# Designing a minibinder for a Burkholderiales lytic transglycosylase domain-containing protein

Target sequence: MDATTFLALAATCAPLVHATTAQAIAITESSLNPLAIGVAADSLKRQPNNLPEALTTVAVLRVQRRDFSLGLGQINARNLSRLNLSVADAFDPCKNLGGMQAVLSECYARAPGRPDSQRALREALSCYYSGNFTTGFRHGYVARVTQHARRLERAPP

Starting binder sequence: MSEIDITLLFKPPHPRANGETLYIYVFEVEDSNGTRYIQAYVEADGRPAFEFEAETYDELYDRLEEFLRQ

The predicted pose of the binder on its target:
């Protein structure tokens, strides 16, 4: 999806996340593709082009007991139930952004850095990536998100 | 109408194939009353194996997962 459409959705569906942060995460995770499917330790031959293809792909991956992530924020399928999201919901841009906000907020609340600091935000990004506050730094995820955020802030309105 | 050849998305083929390829065809349908629903057809090696209907994409997903586990 284009950046203007994304920012409008983020303002509505993930209002607790700064718009630049939400966009930087979604670019890093899915390149703003609401139908994106990421498979751990493997890759699809191609990404689905429509919702029926996406749903069928997930059903196959579930039966294969694969580890995979869905949509704009690449929400891991193991987390859908606790986020009250169906598989179809994960491909809805607004509902996926709501899930992204929920996971990031949980991570931010647990971050060891000072509340309302850039350190705590970067720790929350590592937690979003991996569930812990270190792996996202070591694997370069935090740096990739931060780089996208800096580029977005430098672009004139 | 959406035609899904699941082998085009995966290498190797789907989980129920003991060398068998499955194709899944999904159609969004509107009947004469304006009611919208989903029809799905599953083929194995060029012959129809199963068909079903769903009212929502959530139901479609549940029916697909159930079928593929059999």
């Amino acid at each position: 999806m284009d950046a203007t459409t994304f920012l409008a959705l983020a303002a509505t569906c993930a209002p607790l996340v700064h718009a630049t942060t939400a966009q930087a995460i979604a670019i890093t995770e899915s390149s703003l593709n609401p139908l994106a499917i990421g498979v751990a330790a493997d890759s699809l031959k191609r990404q689905p082009n429509n919702l029926p293809e996406a749903l069928t792909t997930v059903a196959v991956l579930r039966v294969q007991r694969r580890d995979f992530s869905l949509g704009l924020g690449q929400i891991n399928a193991r987390n859908l139930s606790r986020l009250n999201l169906s598989v179809a919901d994960a491909f809805d841009p607004c509902k996926n952004l709501g899930g992204m906000q929920a996971v990031l907020s949980e991570c931010y609340a647990r971050a060891p850095g000072r509340p309302d600091s850039q350190r705590a935000l970067r720790e929350a990004l590592s937690c979003y990536y991996s569930g812990n506050f270190t792996t996202g730094f070591r694997h370069g995820y935090v740096a990739r998100v931060t780089q996208h955020a800096r580029r977005l802030e430098r672009a004139p309105p | 109408m959406s035609e899904i050849d699941i082998t085009l998305l995966f290498k190797p083929p789907h989980p129920r194939a003991n060398g068998e390829t499955l194709y899944i065809y999904v159609f969004e349908v509107e009947d004469s009353n304006g009611t919208r629903y989903i029809q799905a057809y599953v083929e194995a090696d060029g012959r129809p194996a199963f068909e079903f209907e769903a009212e929502t994409y959530d139901e479609l997903y549940d029916r697909l997962e159930e079928f593929l586990r059999q």

All structures and substitution effects described here come from computational prediction, not measurement.

## The binder's first helix and its neighbours

Binder E65, in the first helix, forms a salt bridge with target R62. How does E65Q affect the thermodynamic favourability of binding?

Prediction: It drops sharply, and the variant cannot be placed reliably on the target. Glutamine is similar in size but neutral, so losing the charge pairing is the likely cause.

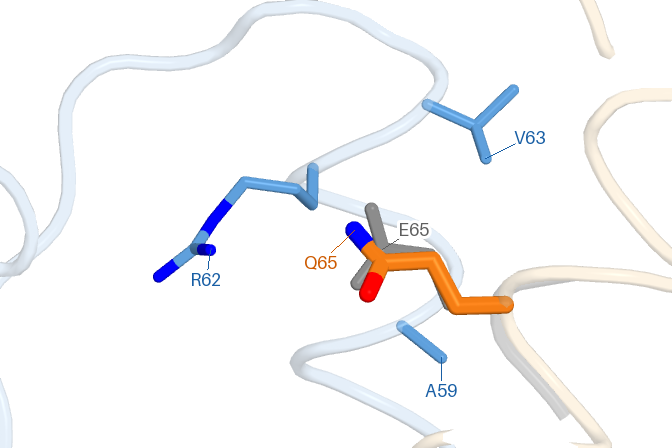
E65Q near target A59, R62 and V63, with the old side chain gray, the new one orange and target residues blue. Here and below, any dashes link polar atoms that lie close in one sampled model; only those that persist from model to model count as bonds in the text.

Binder F10, in a loop, rests against target L44, T57, V60 and L61. Would you expect F10L to destabilise the complex?

Prediction: No, stability stays about the same, and the parent sequence is kept. Leucine leaves that patch and only grazes target Q64, so the contacts do not explain the tolerance.

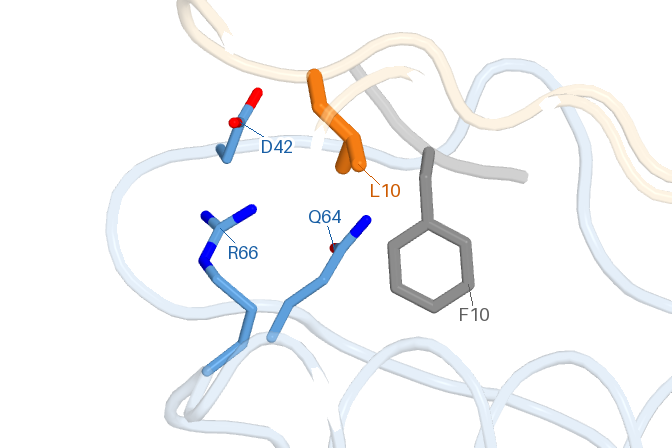
F10L near target D42, Q64 and R66, with the old binder overlaid on the new pose.

In the binder's helix, Y57 contacts target L51, P52 and L55, while Y61 lies against target L55, V58, A59 and V87 and hydrogen-bonds to R62. Is Y57P with Y61F a better, worse or equivalent binder?

Prediction: Worse, with no dependable pose. Losing a large ring at 57 or the hydroxyl at 61 could each contribute.

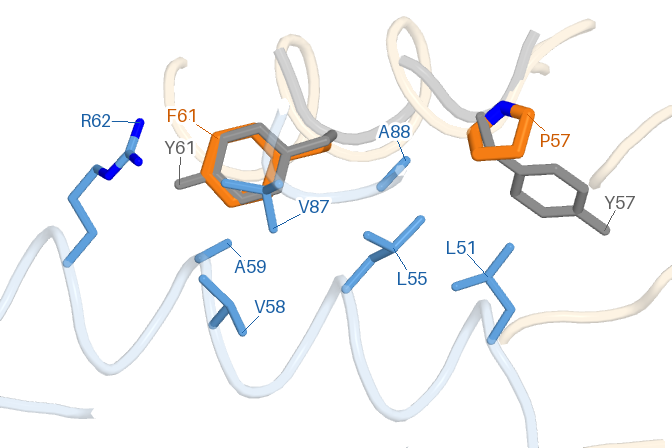
Y57P and Y61F near target L51, L55, R62 and V87.

Binder loop residue H14 has no steady target contact. Does H14F, combined with Y57P at the tyrosine covering target L51, P52 and L55, improve complementarity?

Prediction: No, binding worsens. F14 reaches target V60 and binder L60 settles against target P52 and L55, but P57 retains only target L51. Proline probably covers this hydrophobic surface poorly, although either substitution could be responsible.

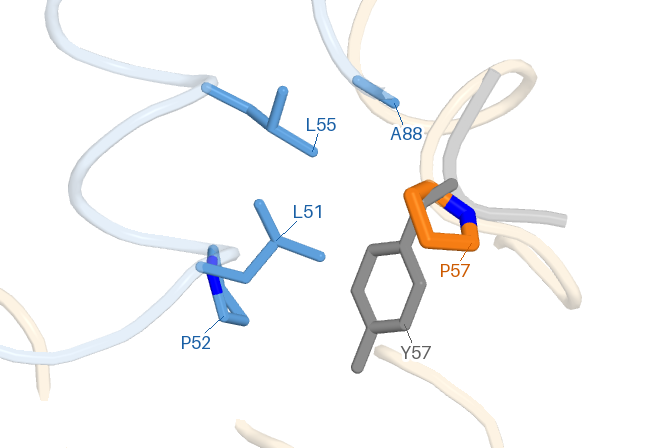
Y57P near target L51, P52, L55 and A88.

Binder T56, just before the helix, has no steady target contact, and binder L60, within it, only brushes target L55. Does T56D with L60Y gain or lose affinity?

Prediction: It gains a great deal, and this design becomes the parent sequence. Y60 packs against target L55 and hydrogen-bonds to target T56. Binder K11 gains a hydrogen bond to target S43 and binder L64 meets target A59, while binder I6 leaves target T56. Tyrosine plausibly suits this spot by offering both a ring and a hydroxyl. D56 makes no steady contact but might stabilise the start of the helix, so the credit cannot be divided.

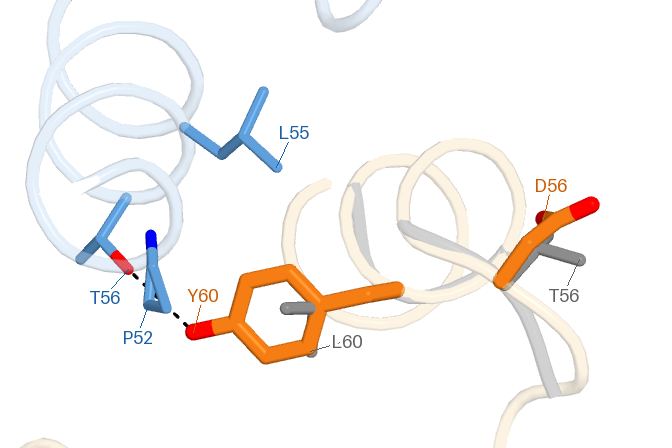
T56D and L60Y near target P52, L55 and T56.

## The loop after the first strand and the helix face

In what direction, if any, would H14F alone move binding, given that the binder's histidine has no steady partner on the target?

Prediction: Downward. F14 meets target V60, but the pose shifts: binder S2 and I4 leave target P52, and I4 also leaves target E53. The new hydrophobic contact seems to come at the expense of those made by the first strand.

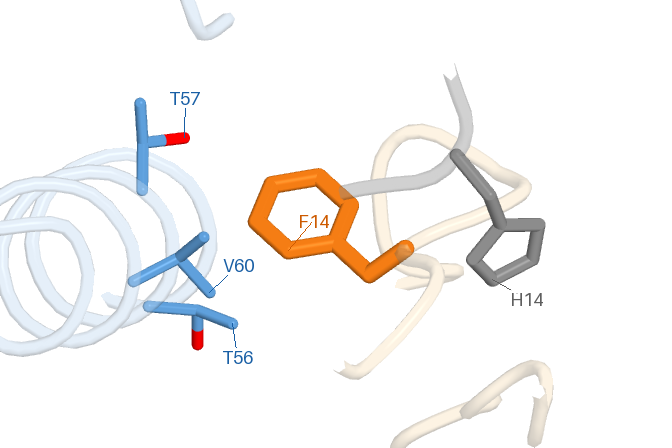
H14F near target T56, T57 and V60, with the old binder overlaid on the new pose.

Binder Y61 covers target L55, V58, A59 and V87 and hydrogen-bonds to target R62. How does Y61F alone affect the favourability of binding?

Prediction: It goes down. The ring keeps its neighbours and lies against R62, but the hydrogen bond is gone, and binder K11 slips off target K45. Binder E65 regains a salt bridge with R62 that this parent sequence lacks, apparently without making up for the hydroxyl.

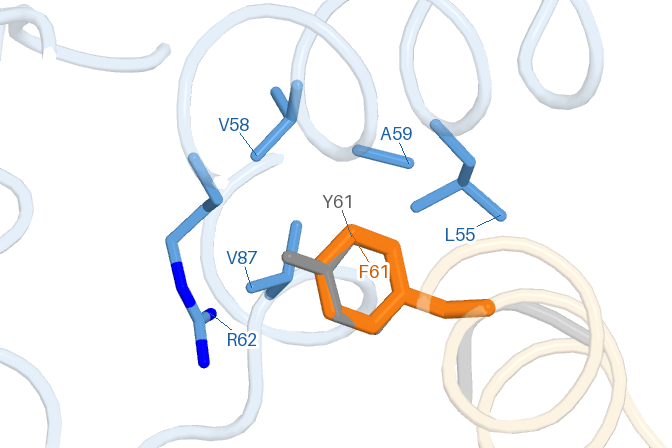
Y61F near target L55, V58, A59, R62 and V87.

Would you expect F10M, replacing the binder ring that sits against target L44, T57, V60 and L61, to destabilise the complex?

Prediction: Yes, severely. M10 keeps V60 and L61 but loses L44 and T57. It adds a backbone hydrogen bond to target K45, and binder I6 meets target T56 and V60. Flexible methionine may fill the patch poorly, but leucine was tolerated in the starting sequence, so lost packing is an incomplete explanation.

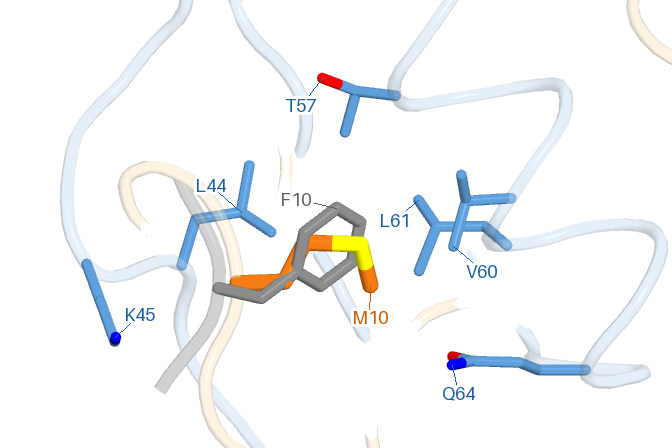
F10M near target L44, K45, T57, V60, L61 and Q64.

The backbone of binder loop residue P15 hydrogen-bonds to target Q64. Is P15V a better, worse or equivalent binder?

Prediction: Much worse. V15 holds no steady contact. Proline restricts backbone rotation and may keep the loop in the shape that presents this bond.

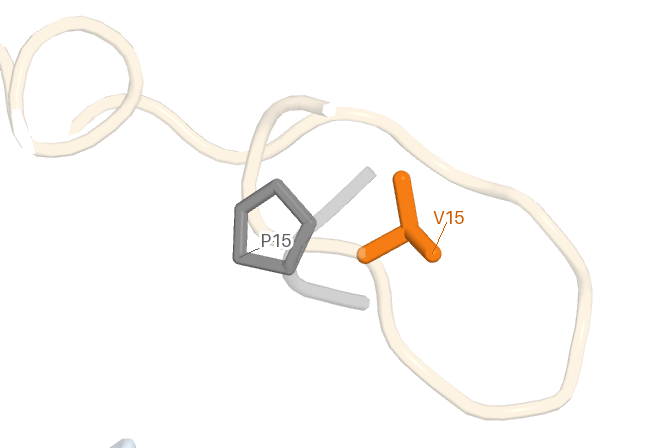
P15V, with the old binder overlaid on the new pose and no target residue close enough to draw.

Neither binder D5, in the first strand, nor H14 touches the target consistently. Does D5R with H14F improve complementarity?

Prediction: No, binding worsens. R5 finds no partner, while F14 contacts target T56 and V60. The pose shifts and binder S2 and I4 lose the same contacts as with H14F alone, suggesting that phenylalanine is sufficient to explain the decline.

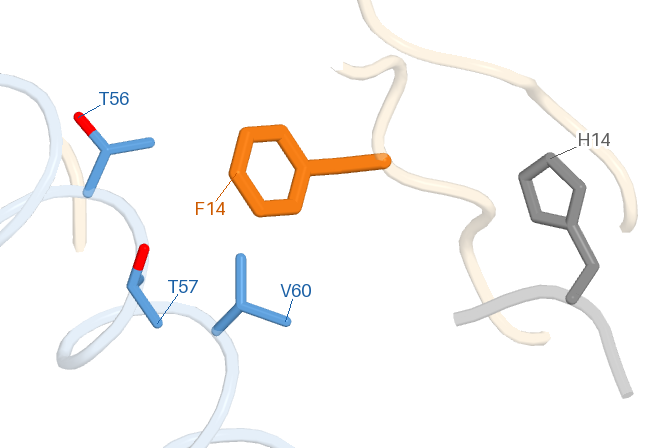
H14F near target T56, T57 and V60, with the old binder overlaid on the new pose.

Binder P12, in the loop, and F52, in the fourth strand, both lack steady target contacts. Does P12V with F52N gain or lose affinity?

Prediction: It loses heavily, and no reliable pose emerges. Direct contacts cannot explain this. A looser loop or weaker packing within the binder might, but the substitutions are not tested separately.

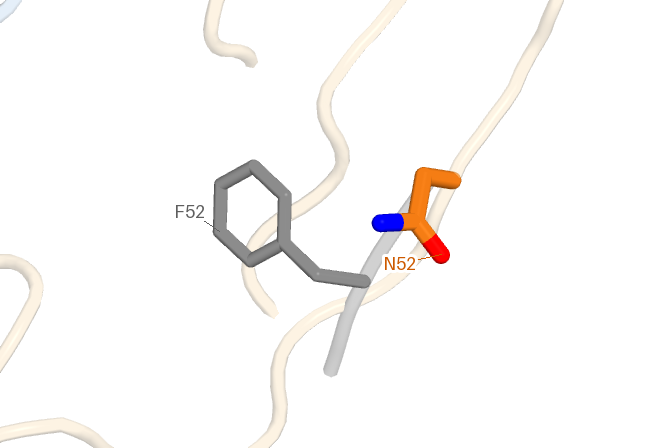
F52N, with the variant overlaid on the earlier design's pose and no target residue close enough to draw.

In what direction would P15L move binding, replacing the binder proline whose backbone bonds to target Q64?

Prediction: Steeply downward. L15 only skims target V60 and Q64, binder S2 leaves target P52, and binder K11 loses its hydrogen bond to target S43. Together with valine's result, this suggests that proline's shape matters more than hydrophobicity here.

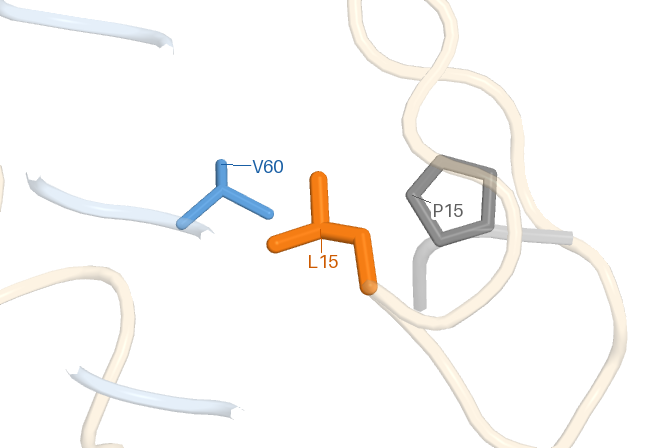
P15L near target V60, with the old binder overlaid on the new pose.

Binder loop residue L8 lightly touches target K45 and R46, and binder Y61 hydrogen-bonds to target R62. How does L8F with Y61F affect the favourability of binding?

Prediction: It goes down. F8 remains peripheral, and F61 keeps its packing without the hydrogen bond. Binder F10 gains a backbone bond to target K45 and binder E65 pairs with target R62, yet the result resembles Y61F alone, pointing again to the missing hydroxyl.

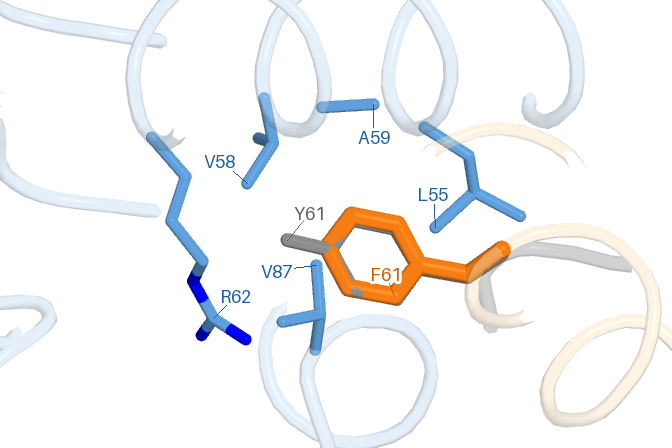
Y61F near target L55, V58, A59, R62 and V87.

Binder K11 lies along target loop residues S43, L44 and K45 and hydrogen-bonds to S43. Would you expect K11R to destabilise the complex?

Prediction: Yes, greatly. R11 has no steady contact, and binder L9 loses its backbone hydrogen bond with target K45. Binder S2 and I4 also leave target P52 and T56, respectively. The charge is conserved, so arginine's broader tip probably fits badly between the loops.

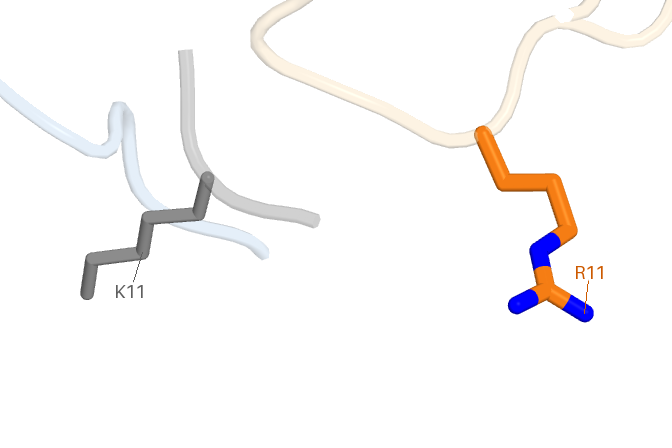
K11R, with the old binder overlaid on the new pose and no target residue close enough to draw.

## The binder's strands and aromatic contacts

Binder A44, in the third strand, makes no steady target contact. Is A44R a better, worse or equivalent binder?

Prediction: Better, and it becomes the parent sequence. R44 makes no steady contact either, so the interface offers no explanation. An indirect effect on the binder's fold or overall charge is possible.

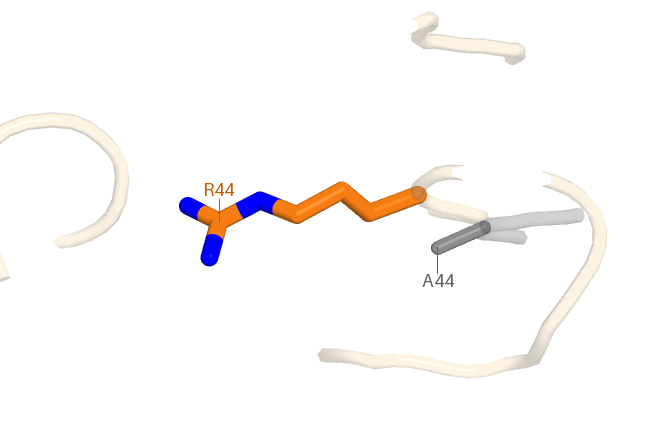
A44R, with no target residue close enough to draw.

Binder F10 contacts target L44, T57, V60 and L61, and binder Y61 bonds to target R62. Does F10M with Y61F improve complementarity?

Prediction: No, binding worsens greatly. M10 keeps only L44 and L61, F61 lacks the hydrogen bond, and binder L9 leaves target P48. Binder I6 meets target T56 and binder E65 pairs with target R62. Each substitution was unfavourable alone, so both probably contribute.

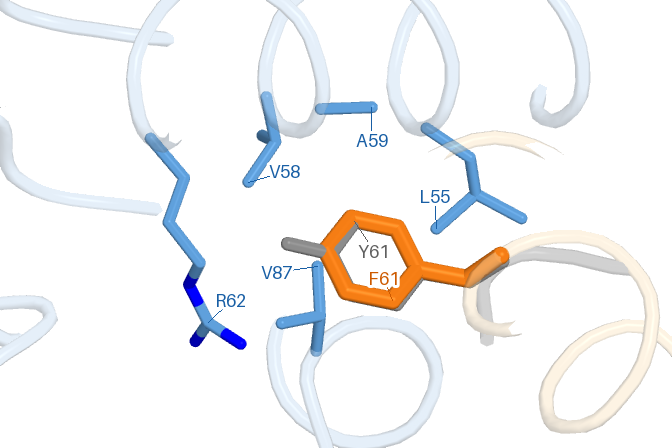
Y61F near target L55, V58, A59, R62 and V87.

Binder P48, in the fourth strand, has no steady target contact. Does P48V gain or lose affinity when paired with F10M at the patch around target L44 and L61?

Prediction: It loses a great deal. V48 finds no partner, and M10 touches target L44, V60 and L61 but not T57. Binder I6 gains target T56, while binder L9 loses target P48. Methionine's earlier result makes it the likelier cause.

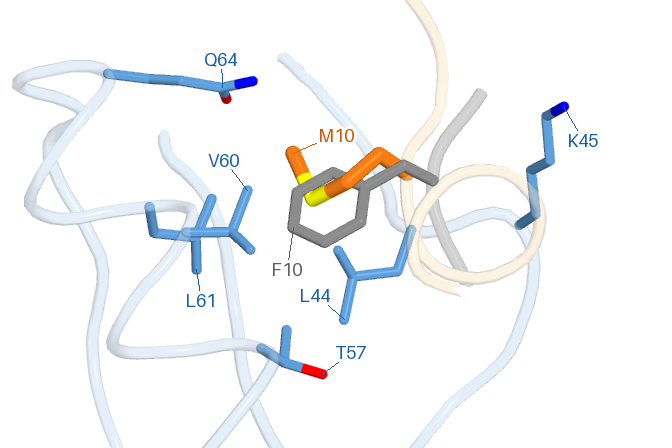
F10M near target L44, K45, T57, V60, L61 and Q64.

Binder Y57 covers target L51, P52 and L55, and binder Y61 bonds to target R62. In what direction would Y57P with Y61F move binding in the present parent sequence?

Prediction: Far downward. P57 touches only target L51, and F61 packs without its hydrogen bond. Binder V26 gains target T56, and binder E28 and I38 gain target P52, while binder S2 and I4 leave P52 and I4 leaves T56. The drop exceeds that of Y61F in the previous parent sequence, suggesting an added cost from proline.

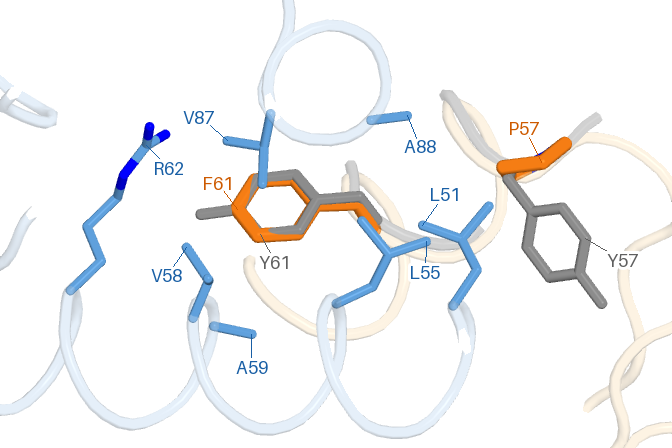
Y57P and Y61F near target L51, L55, R62 and V87.

## What the target wants from a binder

The best design carries T56D, L60Y and A44R. It has a confidently modelled interface and is predicted to bind far better than the starting sequence.

Final binder sequence: MSEIDITLLFKPPHPRANGETLYIYVFEVEDSNGTRYIQAYVERDGRPAFEFEAEDYDEYYDRLEEFLRQ

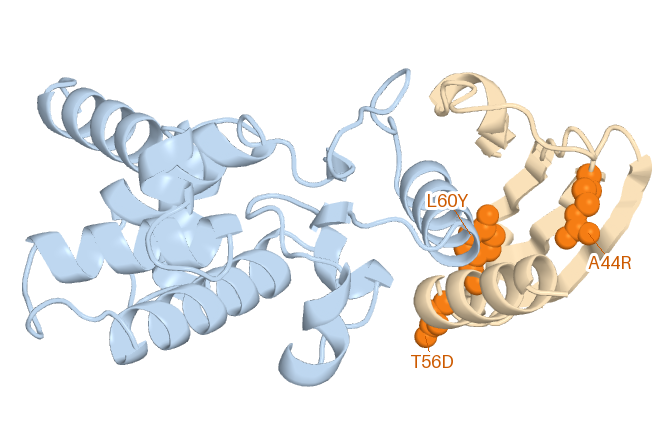
The final complex, with the target pale blue, the binder pale orange and side chains that differ from the start as orange spheres.

The predictions favor hydrophobic coverage of the target helix running from L51 to V63, supplied by binder I4, I6, I24, V26, Y57, L64 and L68. They also favor tyrosines at binder positions 60 and 61, whose rings pack while their hydroxyls can reach target T56 and R62. Binder D58 hydrogen-bonds to target S86, though it sits near the like charge of target D89. Glutamate is preferred to glutamine at binder 65 in the starting sequence, although its salt bridge is not a steady feature of the final design.

In the binder's loop, the predictions favor L9's backbone pairing with target K45, phenylalanine at 10 against target L44 and L61, lysine at 11 and proline at 15. Leucine at 10 is tolerated in the starting sequence. D56 and R44 are carried forward without an evident contact role.

The binder substitutions to avoid, on these predictions, are F10M, K11R, H14F, P15V, P15L, Y61F and E65Q. Y57P and the pair P12V and F52N also look unfavourable, though none of these three is tested alone.